# Designing a nanobody against a helical face and its loops

How can one binder suit a surface that mixes hydrophobic side chains, charged groups and exposed backbone? That is the problem posed by this site on a DUF2383 domain-containing protein from *Halomonas ilicicola*. All structures and binding effects here come from computation, not experiment.

Target sequence: MDNPVKDKNYDMISSLYHLAQGSEMSKQYARDAEKEGDNDAVQLFNELQRNYSEFGDKIARLLKERL

Starting nanobody: QVQLVESGGGLVQAGGSLRLSCAVSGRTGNILLLGWFRQAPGKEREFVATIPSVGDITLYADSVKGRFTISRDTAKNMVFLQMNSLKIEDTALYYCAVYQEKRDSYTGRYYLYKYWGQGTQVTVSS

Numbering runs sequentially along each chain, not by an antibody scheme. Substitutions are always in the binder, and each variant is built on and compared with the reference, the best design so far.

## The binding loops and the target's N-terminus

Q: Binder Ser53 (CDR2) grazes target Tyr17, and Lys114 (CDR3) skims target residues 2–5. What does S53V + K114V do?

A: Computed binding holds level, so the starting design remains the reference. The valines pack against target Tyr17 and Val5 respectively, for no net benefit.

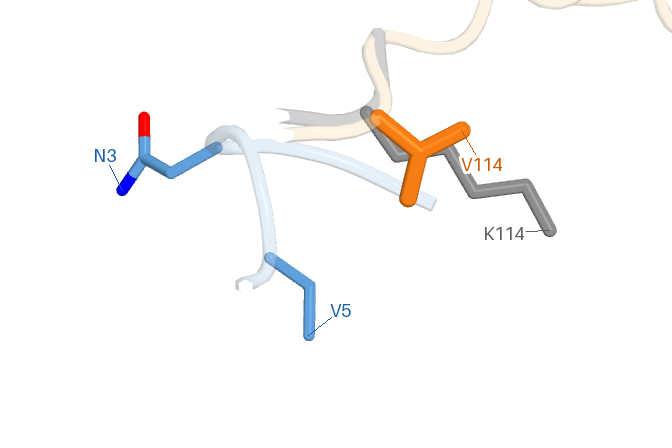
K114V near target Asn3 and Val5, with the old side chain gray, the new one orange and target residues blue. Dashes in these pictures mark polar contacts in a single prediction; only those that persist from model to model count as bonds in the text.

Q: Binder Tyr115 in CDR3 rests on target Asp2. What about Y115W?

A: There is little change in computed binding, and the reference stays. Tryptophan finds no steady partner, suggesting that the Asp2 contact matters little.

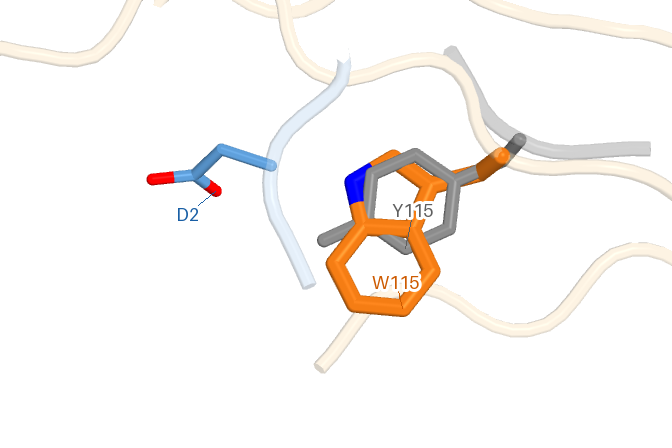
Y115W near target Asp2.

Q: Binder Leu33 (CDR1) touches target Ile13, while Asp56 (CDR2) sits near the like charge of target Glu24. How does L33F + D56E fare?

A: Computed binding goes down, and the pair is dropped. No reliable pose emerges, so crowding by phenylalanine or repulsion of glutamate can only be guesses.

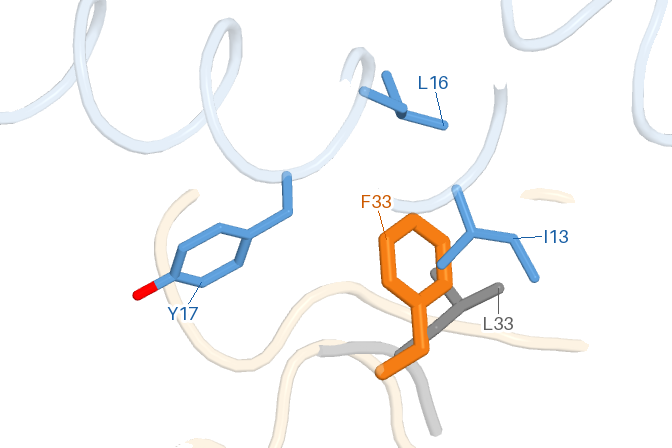
L33F with target Ile13, Leu16 and Tyr17.

Q: Binder Val54 (CDR2) contacts target Tyr17, Ala20, Gln21 and Glu24; Tyr113 (CDR3) contacts target Asn3 and Pro4. What follows from V54R + Y113E?

A: Computed binding goes up, making this the reference. Arg54 packs on Gln21 and forms a salt bridge with Glu24, while Glu113 keeps Pro4. Binder Tyr115 now reaches Pro4, and binder Trp116 meets Asn3 with packing and a backbone hydrogen bond. A better-seated N-terminus may contribute, but neither substitution is tested alone.

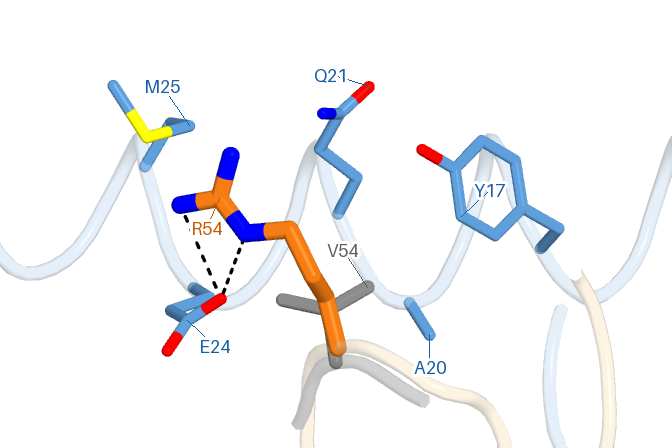
V54R with target Tyr17, Ala20, Gln21, Glu24 and Met25.

Q: In this reference, binder Leu112 (CDR3) pairs backbones with target Asp7 and packs on Asp7, Tyr10 and Ile13. Binder Tyr115 touches Pro4. What does L112V + Y115W do?

A: Up goes computed binding, and both are carried forward. Val112 gives up Ile13 but retains the backbone bond, and Trp115 stays on Pro4. Binder Asn30 gains a hydrogen bond to target Tyr17, and binder Leu32 reaches Tyr10. The loops may settle more closely, though the credit cannot be divided.

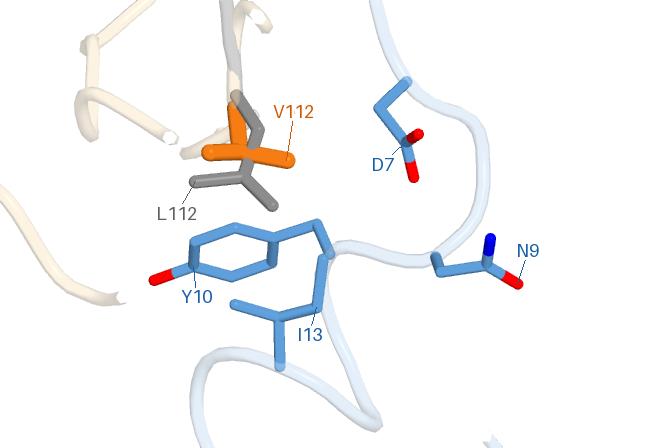
L112V with target Asp7, Asn9, Tyr10 and Ile13.

## The helical face

Q: Binder Leu32 (CDR1) lies against target Tyr10, Ile13, Ser14 and Tyr17; Leu59 (CDR2) against target Ala60, Leu63 and Lys64. What about L32S + L59N?

A: Computed binding goes down; neither is kept. Ser32 retains only Tyr17. Asn59 hydrogen-bonds to Ala60's backbone but loses Leu63, and binder Asn30 and Glu101 lose their hydrogen bonds to Tyr17 and Tyr10. These small polar groups probably cover the helices less well.

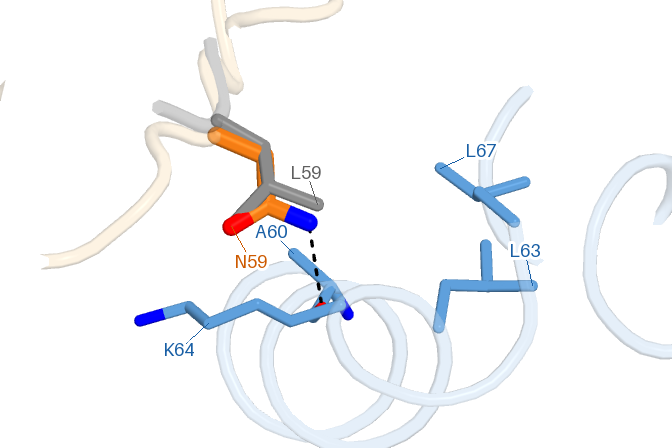
L59N with target Ala60, Leu63, Lys64 and Leu67.

Q: With binder Leu32 on that same patch and Trp115 on target Pro4, how does L32I + W115R fare?

A: The pair sends computed binding down and is discarded. Ile32 keeps Ile13 and Tyr17 but misses Tyr10 and Ser14, and Asn30's bond disappears. Arg115 still touches Pro4. Isoleucine's earlier branching may fit poorly, although arginine could also be responsible.

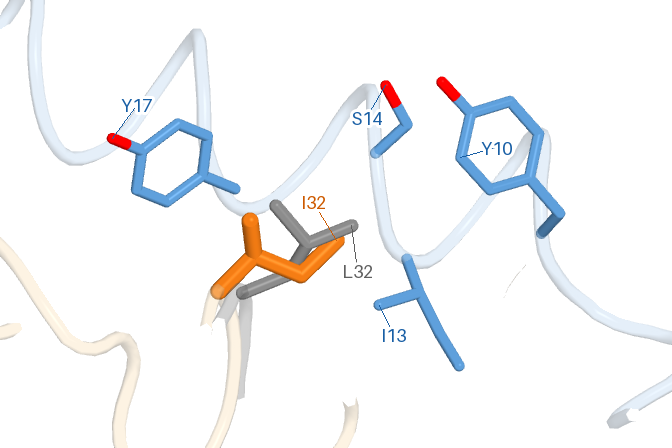
L32I with target Tyr10, Ile13, Ser14 and Tyr17.

Q: Binder Arg54 now packs on target Gln21 without a steady salt bridge, and Glu113 touches target Pro4. What does R54K + E113D do?

A: Computed binding barely moves, and the reference stands. Lys54 touches Tyr17 and Gln21, and Asp113 keeps Pro4. These charge-preserving swaps seem tolerated despite the loss of Asn30's bond, Leu32's Tyr10 contact and Trp116's packing on Asn3.

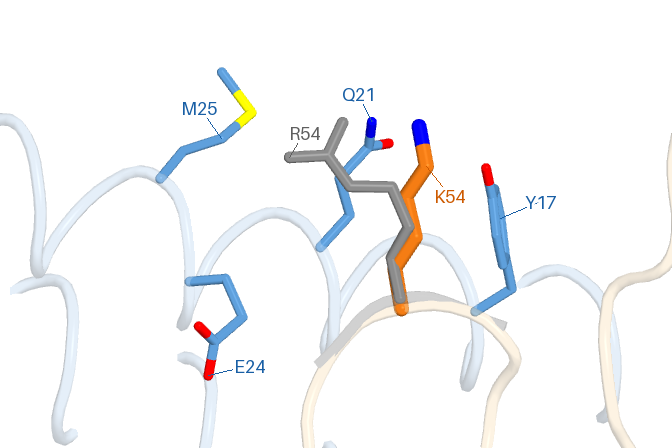
R54K with target Tyr17, Gln21, Glu24 and Met25.

Q: In CDR2, binder Pro52 packs on target Leu16 and Ala20, and Gly55's backbone hydrogen-bonds to target Glu24. What follows from P52K + G55L?

A: Computed binding goes sharply down, so both are rejected. Lys52 trades Leu16 for Tyr17, and Leu55 touches Ala20 and Glu24 without the hydrogen bond. Binder Arg54 loses Gln21, and Ile57 loses Leu16 and Gly56, though Lys114 gains Val5. Proline and glycine have unusual backbone preferences, so replacing them may distort the loop.

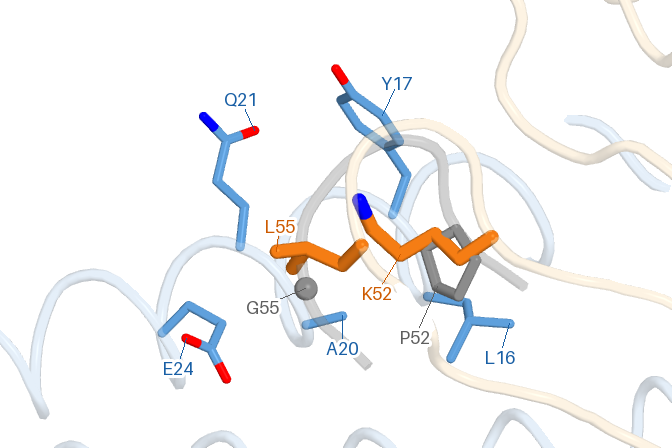
P52K + G55L with target Leu16, Tyr17, Ala20, Gln21 and Glu24.

Q: Binder Arg54 rests on target Gln21. What about R54L alone?

A: Computed binding is essentially unchanged, and arginine stays. Leucine also packs on Gln21, while Asn30's bond and Leu32's Tyr10 contact lapse. Positive charge here appears dispensable.

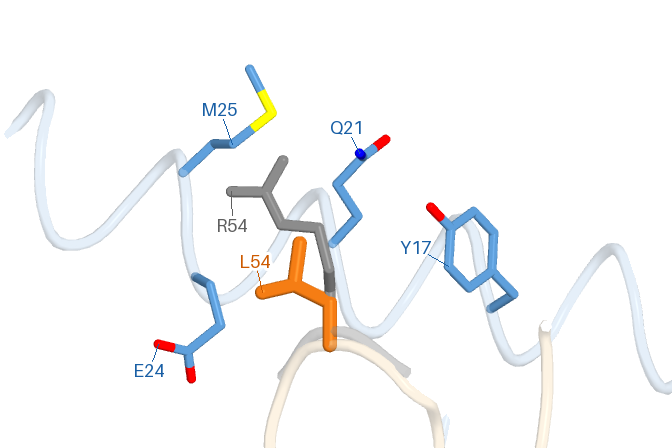
R54L with target Tyr17, Gln21, Glu24 and Met25.

## Around the target's tyrosines

Q: In CDR1, binder Asn30 hydrogen-bonds to target Tyr17, while Leu34 has no steady target contact. What does N30G + L34M do?

A: The reference is retained, with computed binding about equal. Neither new residue holds the target, and Leu32 slips off Tyr10. Asn30's bond seems worth little, perhaps because water can replace it.

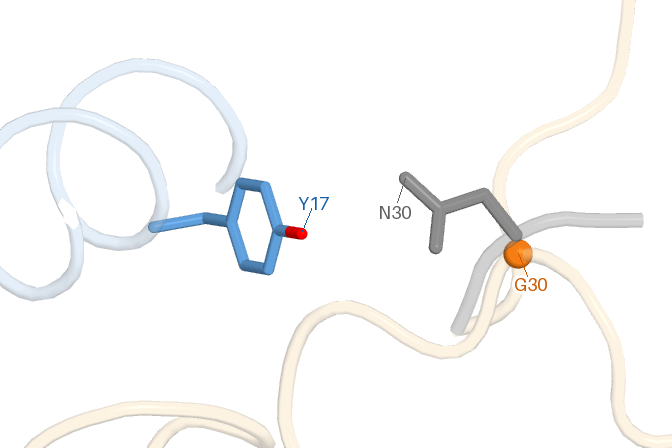
N30G near target Tyr17.

Q: In CDR3, binder Tyr110 packs on target Tyr10, and Trp115 on target Pro4. How does Y110G + W115Y fare?

A: Computed binding stays about level; neither is adopted. Gly110 scarcely reaches Tyr10, Tyr115 keeps Pro4, and Asn30's bond and Leu32's Tyr10 contact fade again. The ring at 110 appears optional, and either aromatic seems to serve at 115.

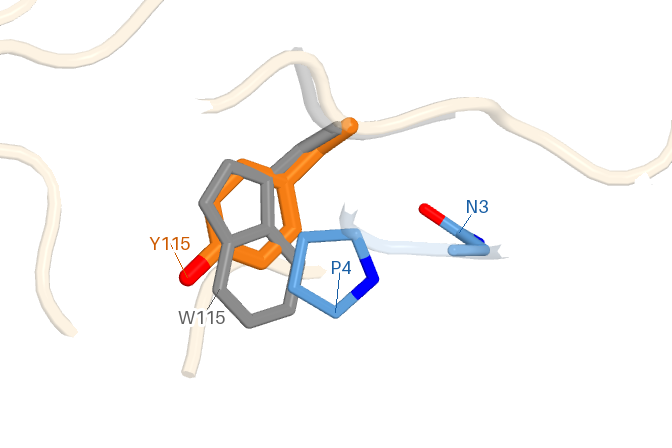
W115Y with target Asn3 and Pro4.

Q: Binder Val112 pairs backbones with target Asp7 and packs on Asp7 and Tyr10. What about V112S?

A: Computed binding shows no real shift, so valine remains. Serine preserves the backbone bond and Tyr10 contact and adds a hydrogen bond to Asp7, while binder Leu32 loses Ser14. Polar bonding may offset lost packing.

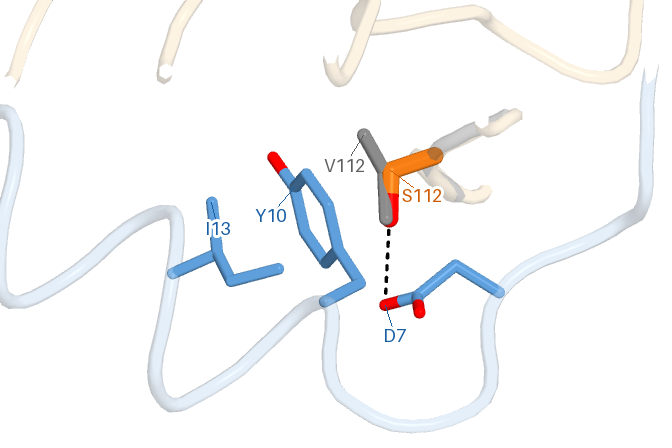
V112S with target Asp7, Tyr10 and Ile13.

Q: Binder Leu32 spans target Tyr10, Ile13, Ser14 and Tyr17, and Gly55 bonds to target Glu24. What follows from L32F + G55S?

A: Computed binding goes far down, and the pair is set aside. Phe32 misses Tyr10; Ser55 touches Ala20 but loses the Glu24 bond. Binder Asn30, Pro52 and Leu59 lose Tyr17, Ala20 and Leu63 respectively. Both Gly55 replacements accompany large losses, suggesting little room there, but neither is isolated.

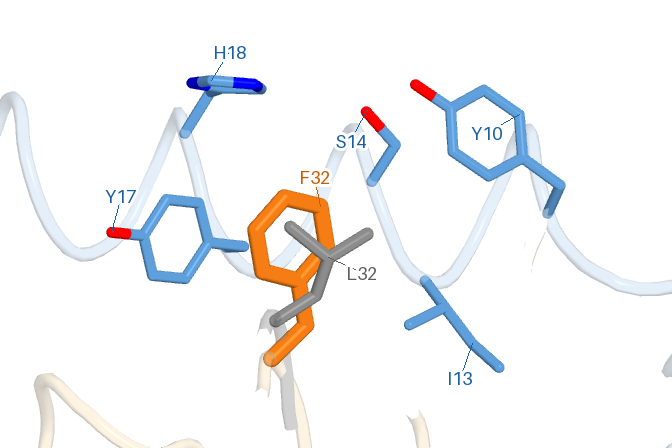
L32F with target Tyr10, Ile13, Ser14, Tyr17 and His18.

## CDR2 and the flanking contacts

Q: Binder Arg54 touches target Gln21, and Leu59 covers target Ala60, Leu63 and Lys64. What does R54T + L59P do?

A: Computed binding goes up, and this variant becomes the reference. Thr54 packs on Tyr17 and Gln21 and hydrogen-bonds to Tyr17's backbone, while Pro59 keeps only Ala60. Threonine's short reach and hydroxyl may suit the helix, and proline may stiffen the binder; their effects are not separated.

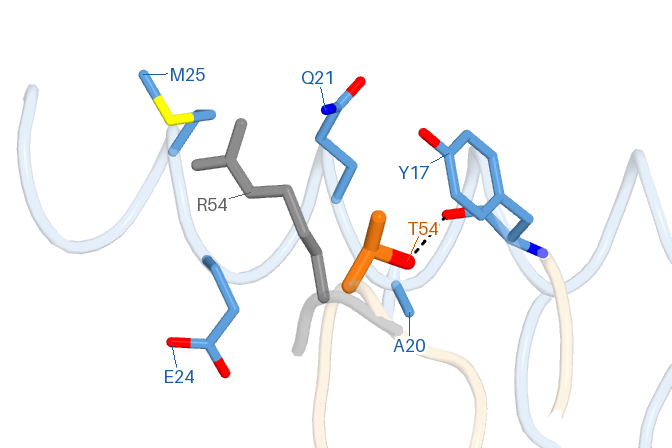
R54T with target Tyr17, Ala20, Gln21, Glu24 and Met25.

Q: Binder Ile31 (CDR1) brushes target Tyr17, and Glu113 rests on target Pro4. How does I31L + E113S fare?

A: Computed binding goes steeply down, leaving the reference in place. Both positions keep their contacts, and binder Trp116 loses its packing on Asn3. That also happens with R54K + E113D at no evident cost, so the contacts do not explain this drop.

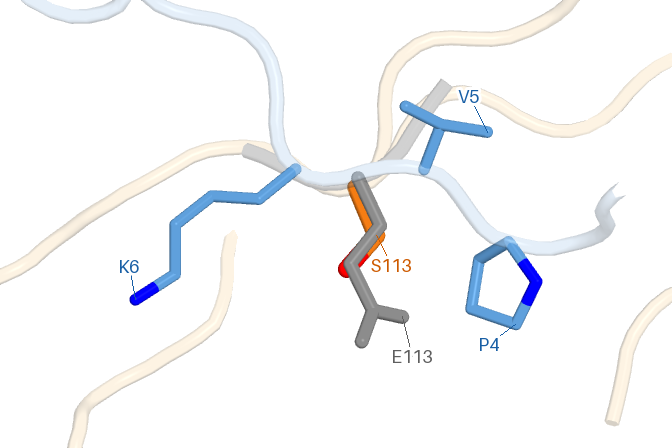
E113S with target Pro4, Val5 and Lys6.

Q: Binder Thr50 in CDR2 only grazes target Leu67. What about T50A?

A: With alanine, computed binding goes up, and the substitution is kept. Ala50 itself still hardly touches Leu67, but binder Leu33 now packs on it, and Pro59 gains target Leu16 and Lys64. The smaller side chain probably lets its neighbors move closer.

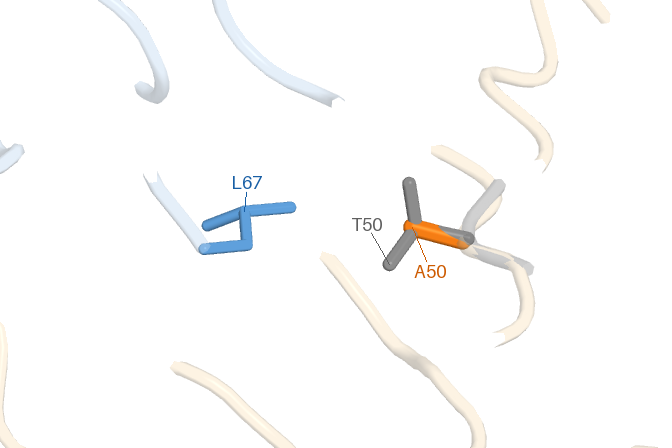
T50A near target Leu67.

## What this target wants

The best design carries T50A + V54T + L59P + L112V + Y113E + Y115W. Its computed binding is far above the start's, and its interface is confidently predicted.

Final nanobody: QVQLVESGGGLVQAGGSLRLSCAVSGRTGNILLLGWFRQAPGKEREFVAAIPSTGDITPYADSVKGRFTISRDTAKNMVFLQMNSLKIEDTALYYCAVYQEKRDSYTGRYYVEKWWGQGTQVTVSS

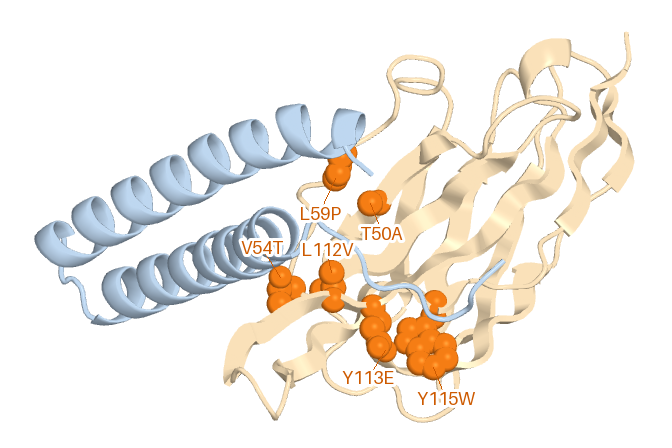
The final complex, with the target pale blue, the binder pale orange and side chains that differ from the start as orange spheres.

The predictions favor nonpolar coverage of the helices: binder Leu32 against target Ile13, Ser14 and Tyr17, Leu33 against Ile13 and Leu67, and Pro52 and Ile57 against Leu16 and Ala20. In CDR2 they favor a small residue at 50, glycine at 55, and Thr54 together with Pro59. Binder Glu101's hydrogen bond to target Tyr10 and Asp62's salt bridge to target Lys64 appear in both starting and final models, though neither binder residue is varied.

Along the target's N-terminus, the final model relies on backbone hydrogen bonds, from binder 112 to Asp7, 114 to Val5 and 116 to Asn3, alongside a salt bridge from Lys114 to Asp7. The predictions accept valine or serine at 112, an acidic residue at 113 and an aromatic at 115.

They argue against replacing Leu32, Pro52 or Gly55, and against L33F + D56E and I31L + E113S, although all that evidence comes from paired substitutions. Added contacts alone do not reliably raise computed binding; fit across the whole surface seems to matter more.